# A nanobody against a biotin carboxyl carrier protein

The starting design is a 126-residue nanobody whose three CDR loops rest on a patch of strands and loops of its target, the biotin carboxyl carrier protein subunit of acetyl-CoA carboxylase from Bacillaceae. Every verdict on binding here, like every structure, is computed rather than measured.

Target sequence: MNYEAPISGNVWKVLVEDGDHVQIGDVLIIMESMKMEIPIEATAEGTIKKVIASETDFVQESDIVIEMKD

Starting design: QVQLQESGGGLVMTGGSLRLSCAVSGRAANAPLLAWFRQAPGKEREFVSGMNTLYGSTYSADSVKDRFTISRDKTKNTVYLQMNSLKPEDTAVYYCAASLRLNYGGTFDESLFSYWGQGTQVTVSS

Here is the predicted structure of the unmutated complex.
Amino acid sequence: MNYEAPISGNVWKVLVEDGDHVQIGDVLIIMESMKMEIPIEATAEGTIKKVIASETDFVQESDIVIEMKD
Amino acid sequence: QVQLQESGGGLVMTGGSLRLSCAVSGRAANAPLLAWFRQAPGKEREFVSGMNTLYGSTYSADSVKDRFTISRDKTKNTVYLQMNSLKPEDTAVYYCAASLRLNYGGTFDESLFSYWGQGTQVTVSS
């Protein structure tokens, strides 16, 4: 399972690391686009395999930002 | 393996001061919300003071807002509650809490917090 950027924009905050266990509703990344903060929240319980995006990155809509373990 | 561990509680006279500490480890070190709650005997747990770490903004309940101050030392991963002008009604067990969620309405609702310390007793005598 992967999390994708919902819109093009900057990665403002990354709140998780590789190996972290997350629960539904946890904020993983906060993006900034057009002066709006757009959180990417966990939609399932799981363990993070790899945090792909870094703070200050510009990412495009649909870019993978987090890869989850299964 | 998130741990929050409170310390600094004790017995203090009315008008006195205490500083509570909360050692934060694991996932809570990156928590967007940090807060202190308290529970007096026979009462429900209530919000005392909180911080949105993304903006550095702080909030306190009306009953304590001129007397209690939440702060944080990021380098030590420690959250503090400075309590001044203590009153007997401040007697309670004080809990440090962390949330990996956002408070979109700006409130520190207890249900947002998944990580809790075990509490430290503060007793204010006359």

Numbering runs sequentially along each chain, with no antibody scheme. In CDR1, R27 forms salt bridges with target D20 and D26, and P32 lies against target L15. In CDR2, L54 meets target K13 and I30, and Y55 meets target W12. CDR3 residues 100 to 102 run along target I24 to V27 and reach P39, while binder Y104 hydrogen-bonds to target E41.

## L102→V

Problem: Is the L102→V mutant predicted to gain or lose affinity relative to the start?

Solution: It loses predicted affinity. L102 rests against target V27 and P39, whereas the mutant cannot be placed reliably. Valine is one carbon shorter and may not reach this hydrophobic patch. The start remains the working design.

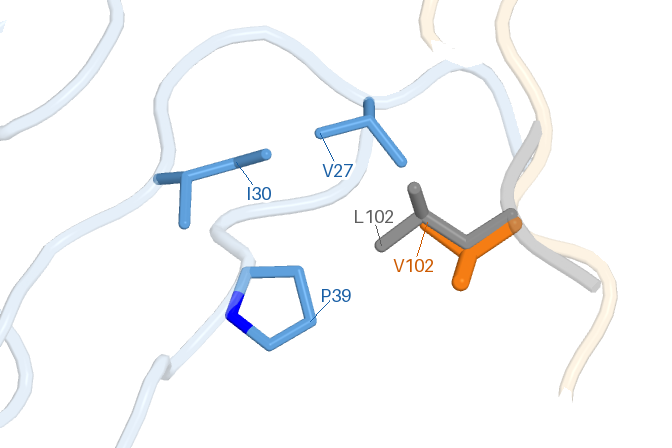
L102→V beside target V27, I30 and P39, with the old side chain gray, the new one orange and target residues blue. Here and below, any dashes link polar atoms that lie close in one sampled model; only those that persist from model to model count as bonds in the text.

## Y104→D

Problem: What is the computed binding outcome of Y104→D?

Solution: No meaningful shift. Tyrosine's hydrogen bond to target E41 disappears and aspartate finds no lasting partner, which suggests that this bond contributes little. Y104 stays.

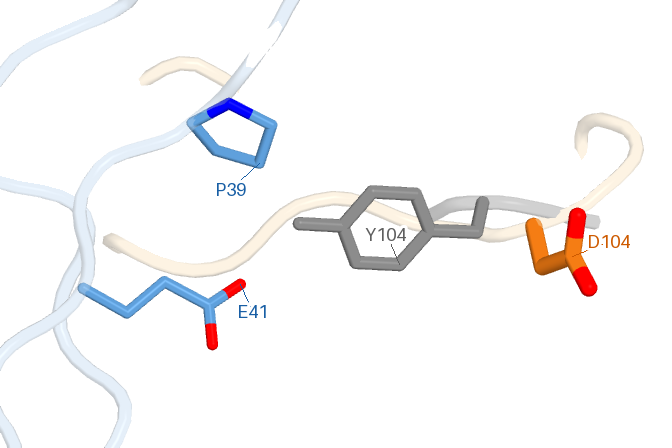
Y104→D with target P39 and E41.

## R101→P

Problem: How does R101→P compare with the working design?

Solution: It is predicted to underperform badly. R101 hydrogen-bonds to the backbone of target I24 and lies against G25; the mutant has no dependable bound arrangement. Proline cannot donate that bond and may also distort CDR3. R101 stays.

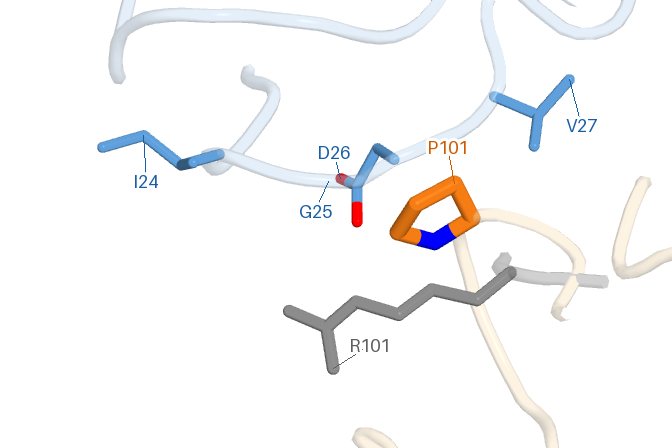
R101→P, laid onto the earlier design's pose, near target I24, G25, D26 and V27.

## N30→Y and L54→Y

Problem: How does predicted affinity change with N30→Y and L54→Y together?

Solution: It falls sharply. N30 in CDR1 only grazes target L15 and E17, while L54 contacts target K13 and I30. With both tyrosines, the binding geometry is uncertain. Either ring could be too bulky, but the effects cannot be separated, and neither mutation is kept.

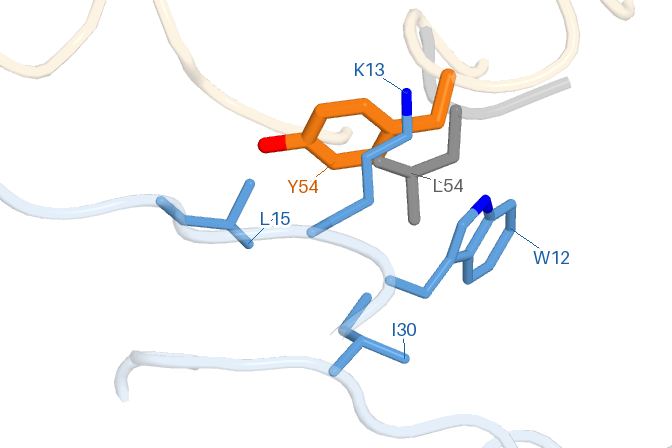
L54→Y, superimposed on the earlier design's pose, with target W12, K13, L15 and I30.

## N30→K

Problem: Is N30→K an upgrade for predicted binding?

Solution: Yes, it is an upgrade. Where asparagine hardly reaches the target, lysine lies against target L15 and forms a salt bridge with E17. A long hydrocarbon stem with a positive tip seems well matched to these neighbouring hydrophobic and acidic residues. K30 enters the working design.

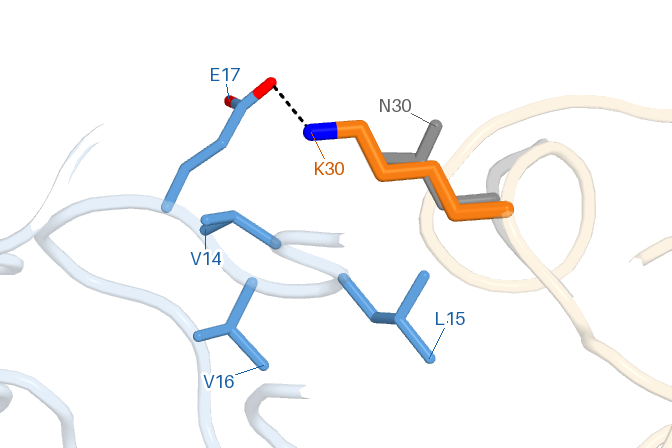
N30→K alongside target V14, L15, V16 and E17.

## L54→I

Problem: Suppose we order L54→I. Should we expect better or worse binding?

Solution: Neither; predicted binding is about the same. In the working design L54 contacts target I30, and isoleucine contacts both I30 and W12. The two similarly sized hydrophobic side chains appear interchangeable despite the added contact. L54 stays.

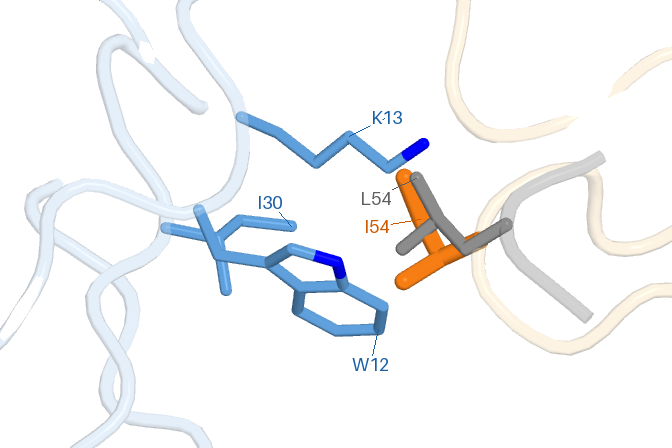
L54→I with target W12, K13 and I30.

## R27→Y

Problem: Does R27→Y gain or lose modelled affinity?

Solution: It loses modelled affinity. R27 pairs with target D20 and D26 and hydrogen-bonds to the backbone of target H21. The mutant yields no trustworthy placement, plausibly because neutral tyrosine cannot complement those acids. R27 stays.

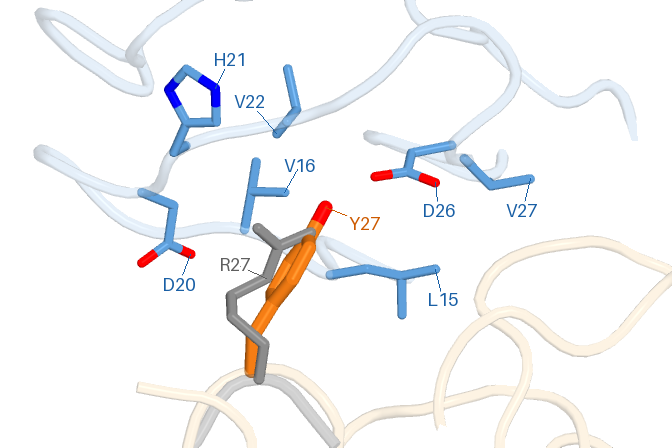
R27→Y near target D20, H21, V22 and D26.

## K30→M

Problem: What does K30→M do to predicted binding?

Solution: It brings a reduction, so K30 stays. The mutant's contacts cannot be read with confidence. Methionine might mimic lysine's stem against target L15, but it cannot form the salt bridge with E17, which points to the value of the charge.

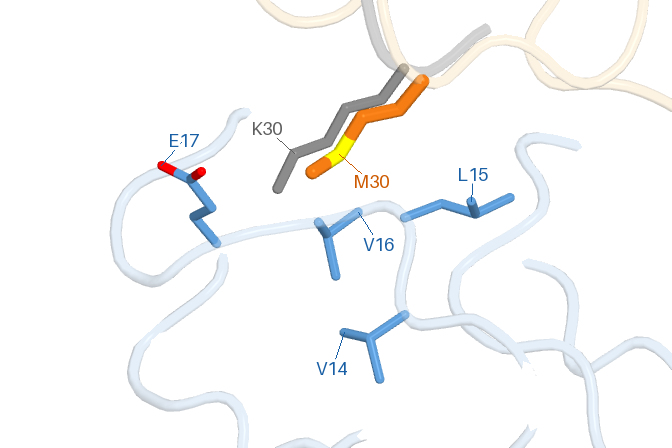
K30→M beside target V14, L15, V16 and E17.

## K30→L

Problem: How does K30→L measure up to the working design?

Solution: It is expected to underperform by a wide margin. Again no reliable complex emerges. Leucine also lacks a charge for target E17, and its shorter, branched shape may fit beside target L15 less easily than a flexible chain. K30 stays.

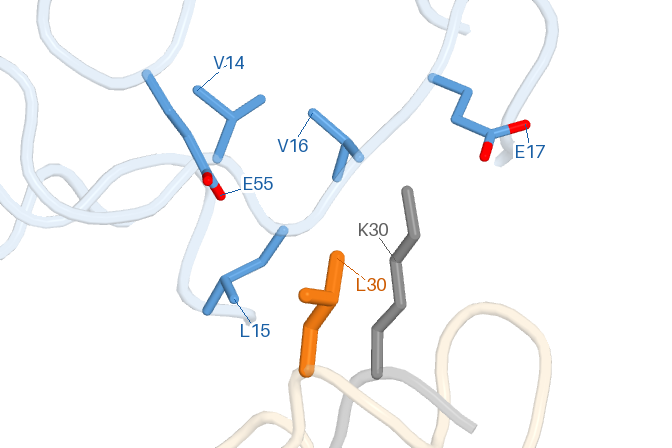
K30→L with target L15, E17 and E55.

## L102→H

Problem: What change in predicted affinity follows L102→H?

Solution: Predicted affinity falls. Leucine's contacts with target V27 and P39 give way to an uncertain binding mode. Taken with valine, the more polar histidine suggests that this patch needs both reach and hydrophobicity. L102 stays.

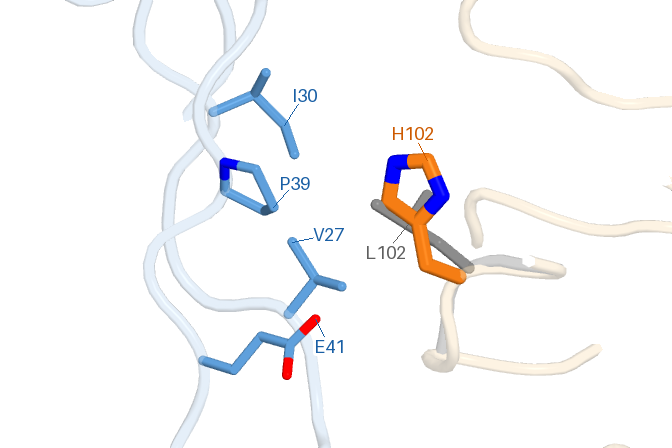
L102→H among target V27, I30, P39 and E41.

## L100→F

Problem: Is L100→F an upgrade over the working design?

Solution: Yes, it is a predicted upgrade. L100 in CDR3 lies against target D26 and shares a backbone-to-backbone hydrogen bond with V27. Phenylalanine preserves both and also reaches target L15, probably burying more hydrophobic surface. F100 joins K30 in the working design.

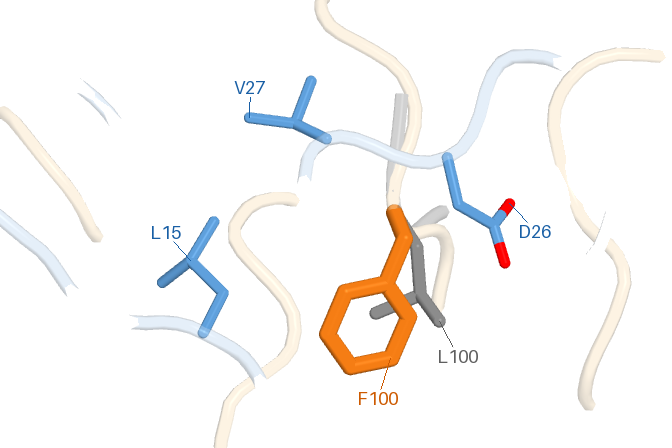
L100→F with target L15, D26 and V27.

## R101→W

Problem: If we order R101→W, is it expected to bind better or worse?

Solution: Much worse; predicted binding drops steeply. In the working design, R101 forms a salt bridge with target D26 besides its bond to the I24 backbone. Tryptophan retains only the contact with target G25, and bulk apparently cannot replace the polar links. R101 stays.

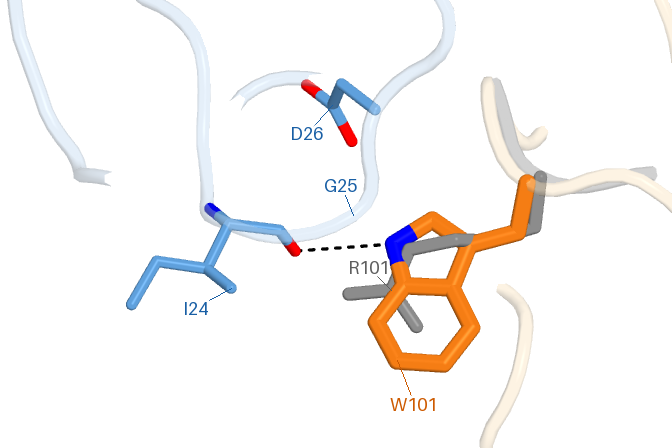
R101→W beside target I24, G25 and D26.

## R101→S and S114→Y

Problem: Does pairing R101→S with S114→Y gain or lose predicted affinity?

Solution: The mutant loses predicted affinity. Serine holds none of arginine's contacts with target I24, G25 and D26. Position 114, also in CDR3, merely brushes target Q23 before and D26 after. Losing arginine is the likelier cause, though neither mutation is isolated. Both are dropped.

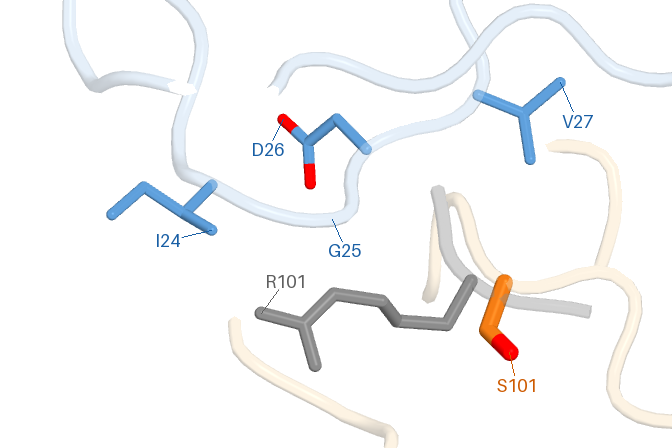
R101→S with target I24, G25, D26 and V27.

## F100→K

Problem: What is the modelled binding outcome of F100→K?

Solution: A large reduction. Lysine keeps the contact with target D26 and the backbone bond to V27, and even adds a salt bridge to D20. However, it leaves target L15, and binder R27 loses its bonds to target H21 and D26. The new charge may compete with R27 for the same acidic patch. F100 stays.

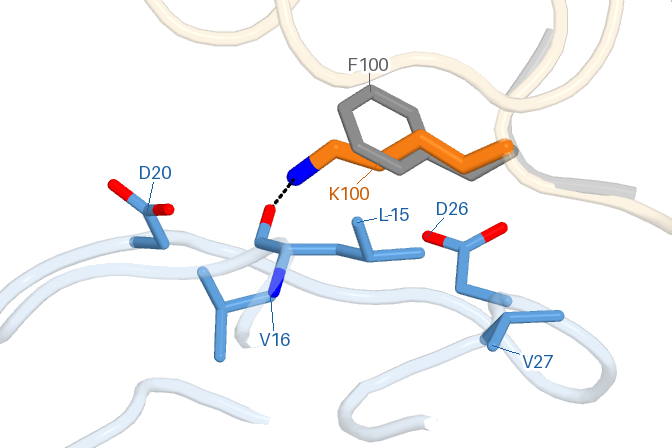
F100→K near target L15, D20, D26 and V27.

## A29→R and G105→D

Problem: How does the mutant with A29→R and G105→D compare with the working design?

Solution: It is predicted to outperform it. Neither A29 in CDR1 nor G105 in CDR3 has a steady target partner. Afterwards R29 just grazes target E17, and D105 still has none. The contacts do not explain the gain, and neither mutation can take the credit alone. Both enter the working design.

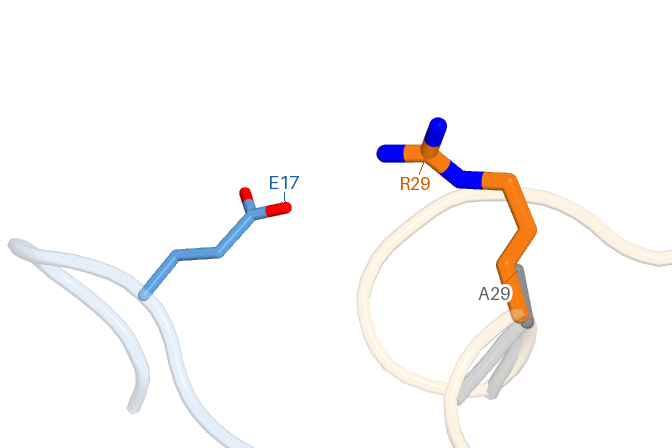
A29→R with target E17.

## R27→G and Y55→D

Problem: How does predicted affinity respond to R27→G with Y55→D?

Solution: It falls a long way. R27 engages target D20, H21 and D26, while Y55 lies against target W12 and now hydrogen-bonds to E37. Neither replacement holds a contact. Binder L54 also loses target I30, and binder Y104 its bond to target E41. Aspartate may be repelled by target E37, but each mutation's share is unknown. Neither is kept.

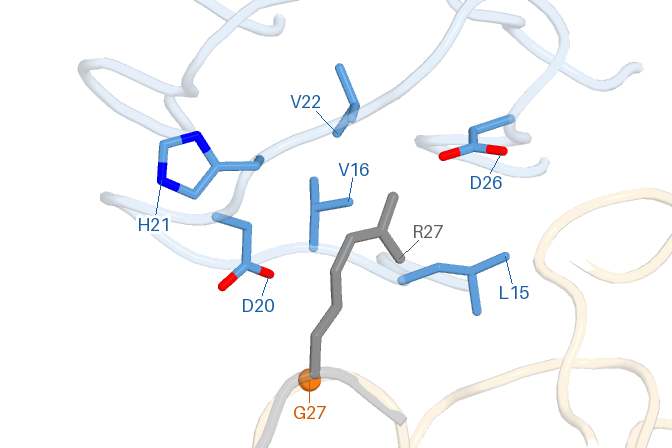
R27→G near target D20, H21, V22 and D26.

## R27→N

Problem: Is R27→N an upgrade for computed binding?

Solution: No, it is a large downgrade. Asparagine still touches target D20 but lacks the bond to the H21 backbone and the salt bridge with D26. Polarity alone seems insufficient without arginine's length and charge. R27 stays.

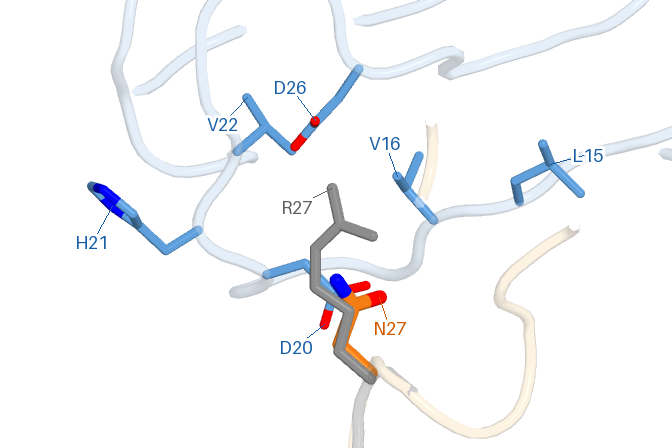
R27→N beside target D20, H21, V22 and D26.

## F100→Y and R101→F

Problem: Before ordering F100→Y with R101→F, should we expect better or worse binding?

Solution: Far worse, by prediction. Y100 keeps phenylalanine's contacts and adds a hydrogen bond to the backbone of target L15. F101 lies against target G25 and D26, without arginine's salt bridge or its bonds to the I24 and G25 backbones. Elsewhere, binder R27 gains target V22 and binder L54 loses target K13. The resemblance to R101→W implicates position 101, although Y100 is untested alone. Neither mutation is kept.

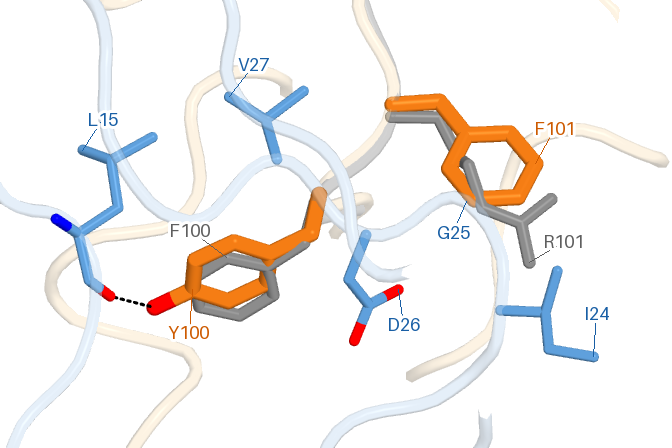
F100→Y and R101→F with target L15, I24, G25, D26 and V27.

## What this target wants

The best design carries N30→K, L100→F, A29→R and G105→D. It is predicted to bind far better than the start, and its interface is modelled with confidence.

Final design: QVQLQESGGGLVMTGGSLRLSCAVSGRARKAPLLAWFRQAPGKEREFVSGMNTLYGSTYSADSVKDRFTISRDKTKNTVYLQMNSLKPEDTAVYYCAASFRLNYDGTFDESLFSYWGQGTQVTVSS

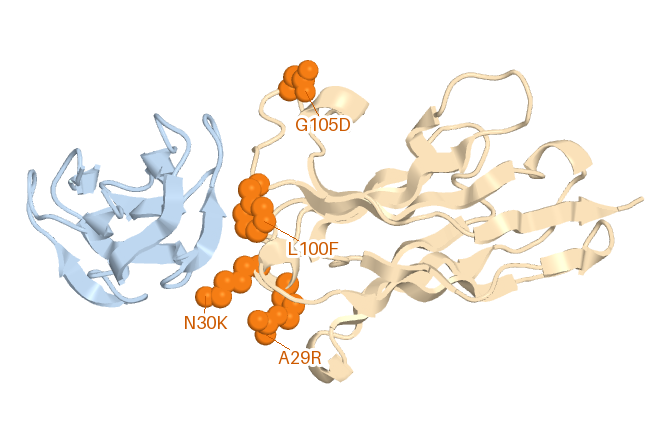
The whole final complex, with the target pale blue, the binder pale orange and side chains that differ from the start as orange spheres.

The predictions favor long, positive side chains facing the target's acids: binder R27 at target D20 and D26, binder K30 at target E17, and binder R101 at target D26. Both arginines also hydrogen-bond to the target's backbone. Beside these charges, the predictions favor fitted hydrophobic groups, with phenylalanine at 100 reaching target L15 and leucine at 102 covering target V27 and P39.

Binder P32 and Y55 add contacts, though neither is tested alone. Position 54 accepts leucine or isoleucine, position 104 tolerates aspartate, and R29 and D105 are supported only as a pair.

The predictions argue against neutral replacements at binder positions 27, 30 and 101, and against a shorter or more polar residue at 102. They also disfavor lysine at 100, where a new salt bridge comes at the expense of hydrophobic packing and a neighbour's bonds.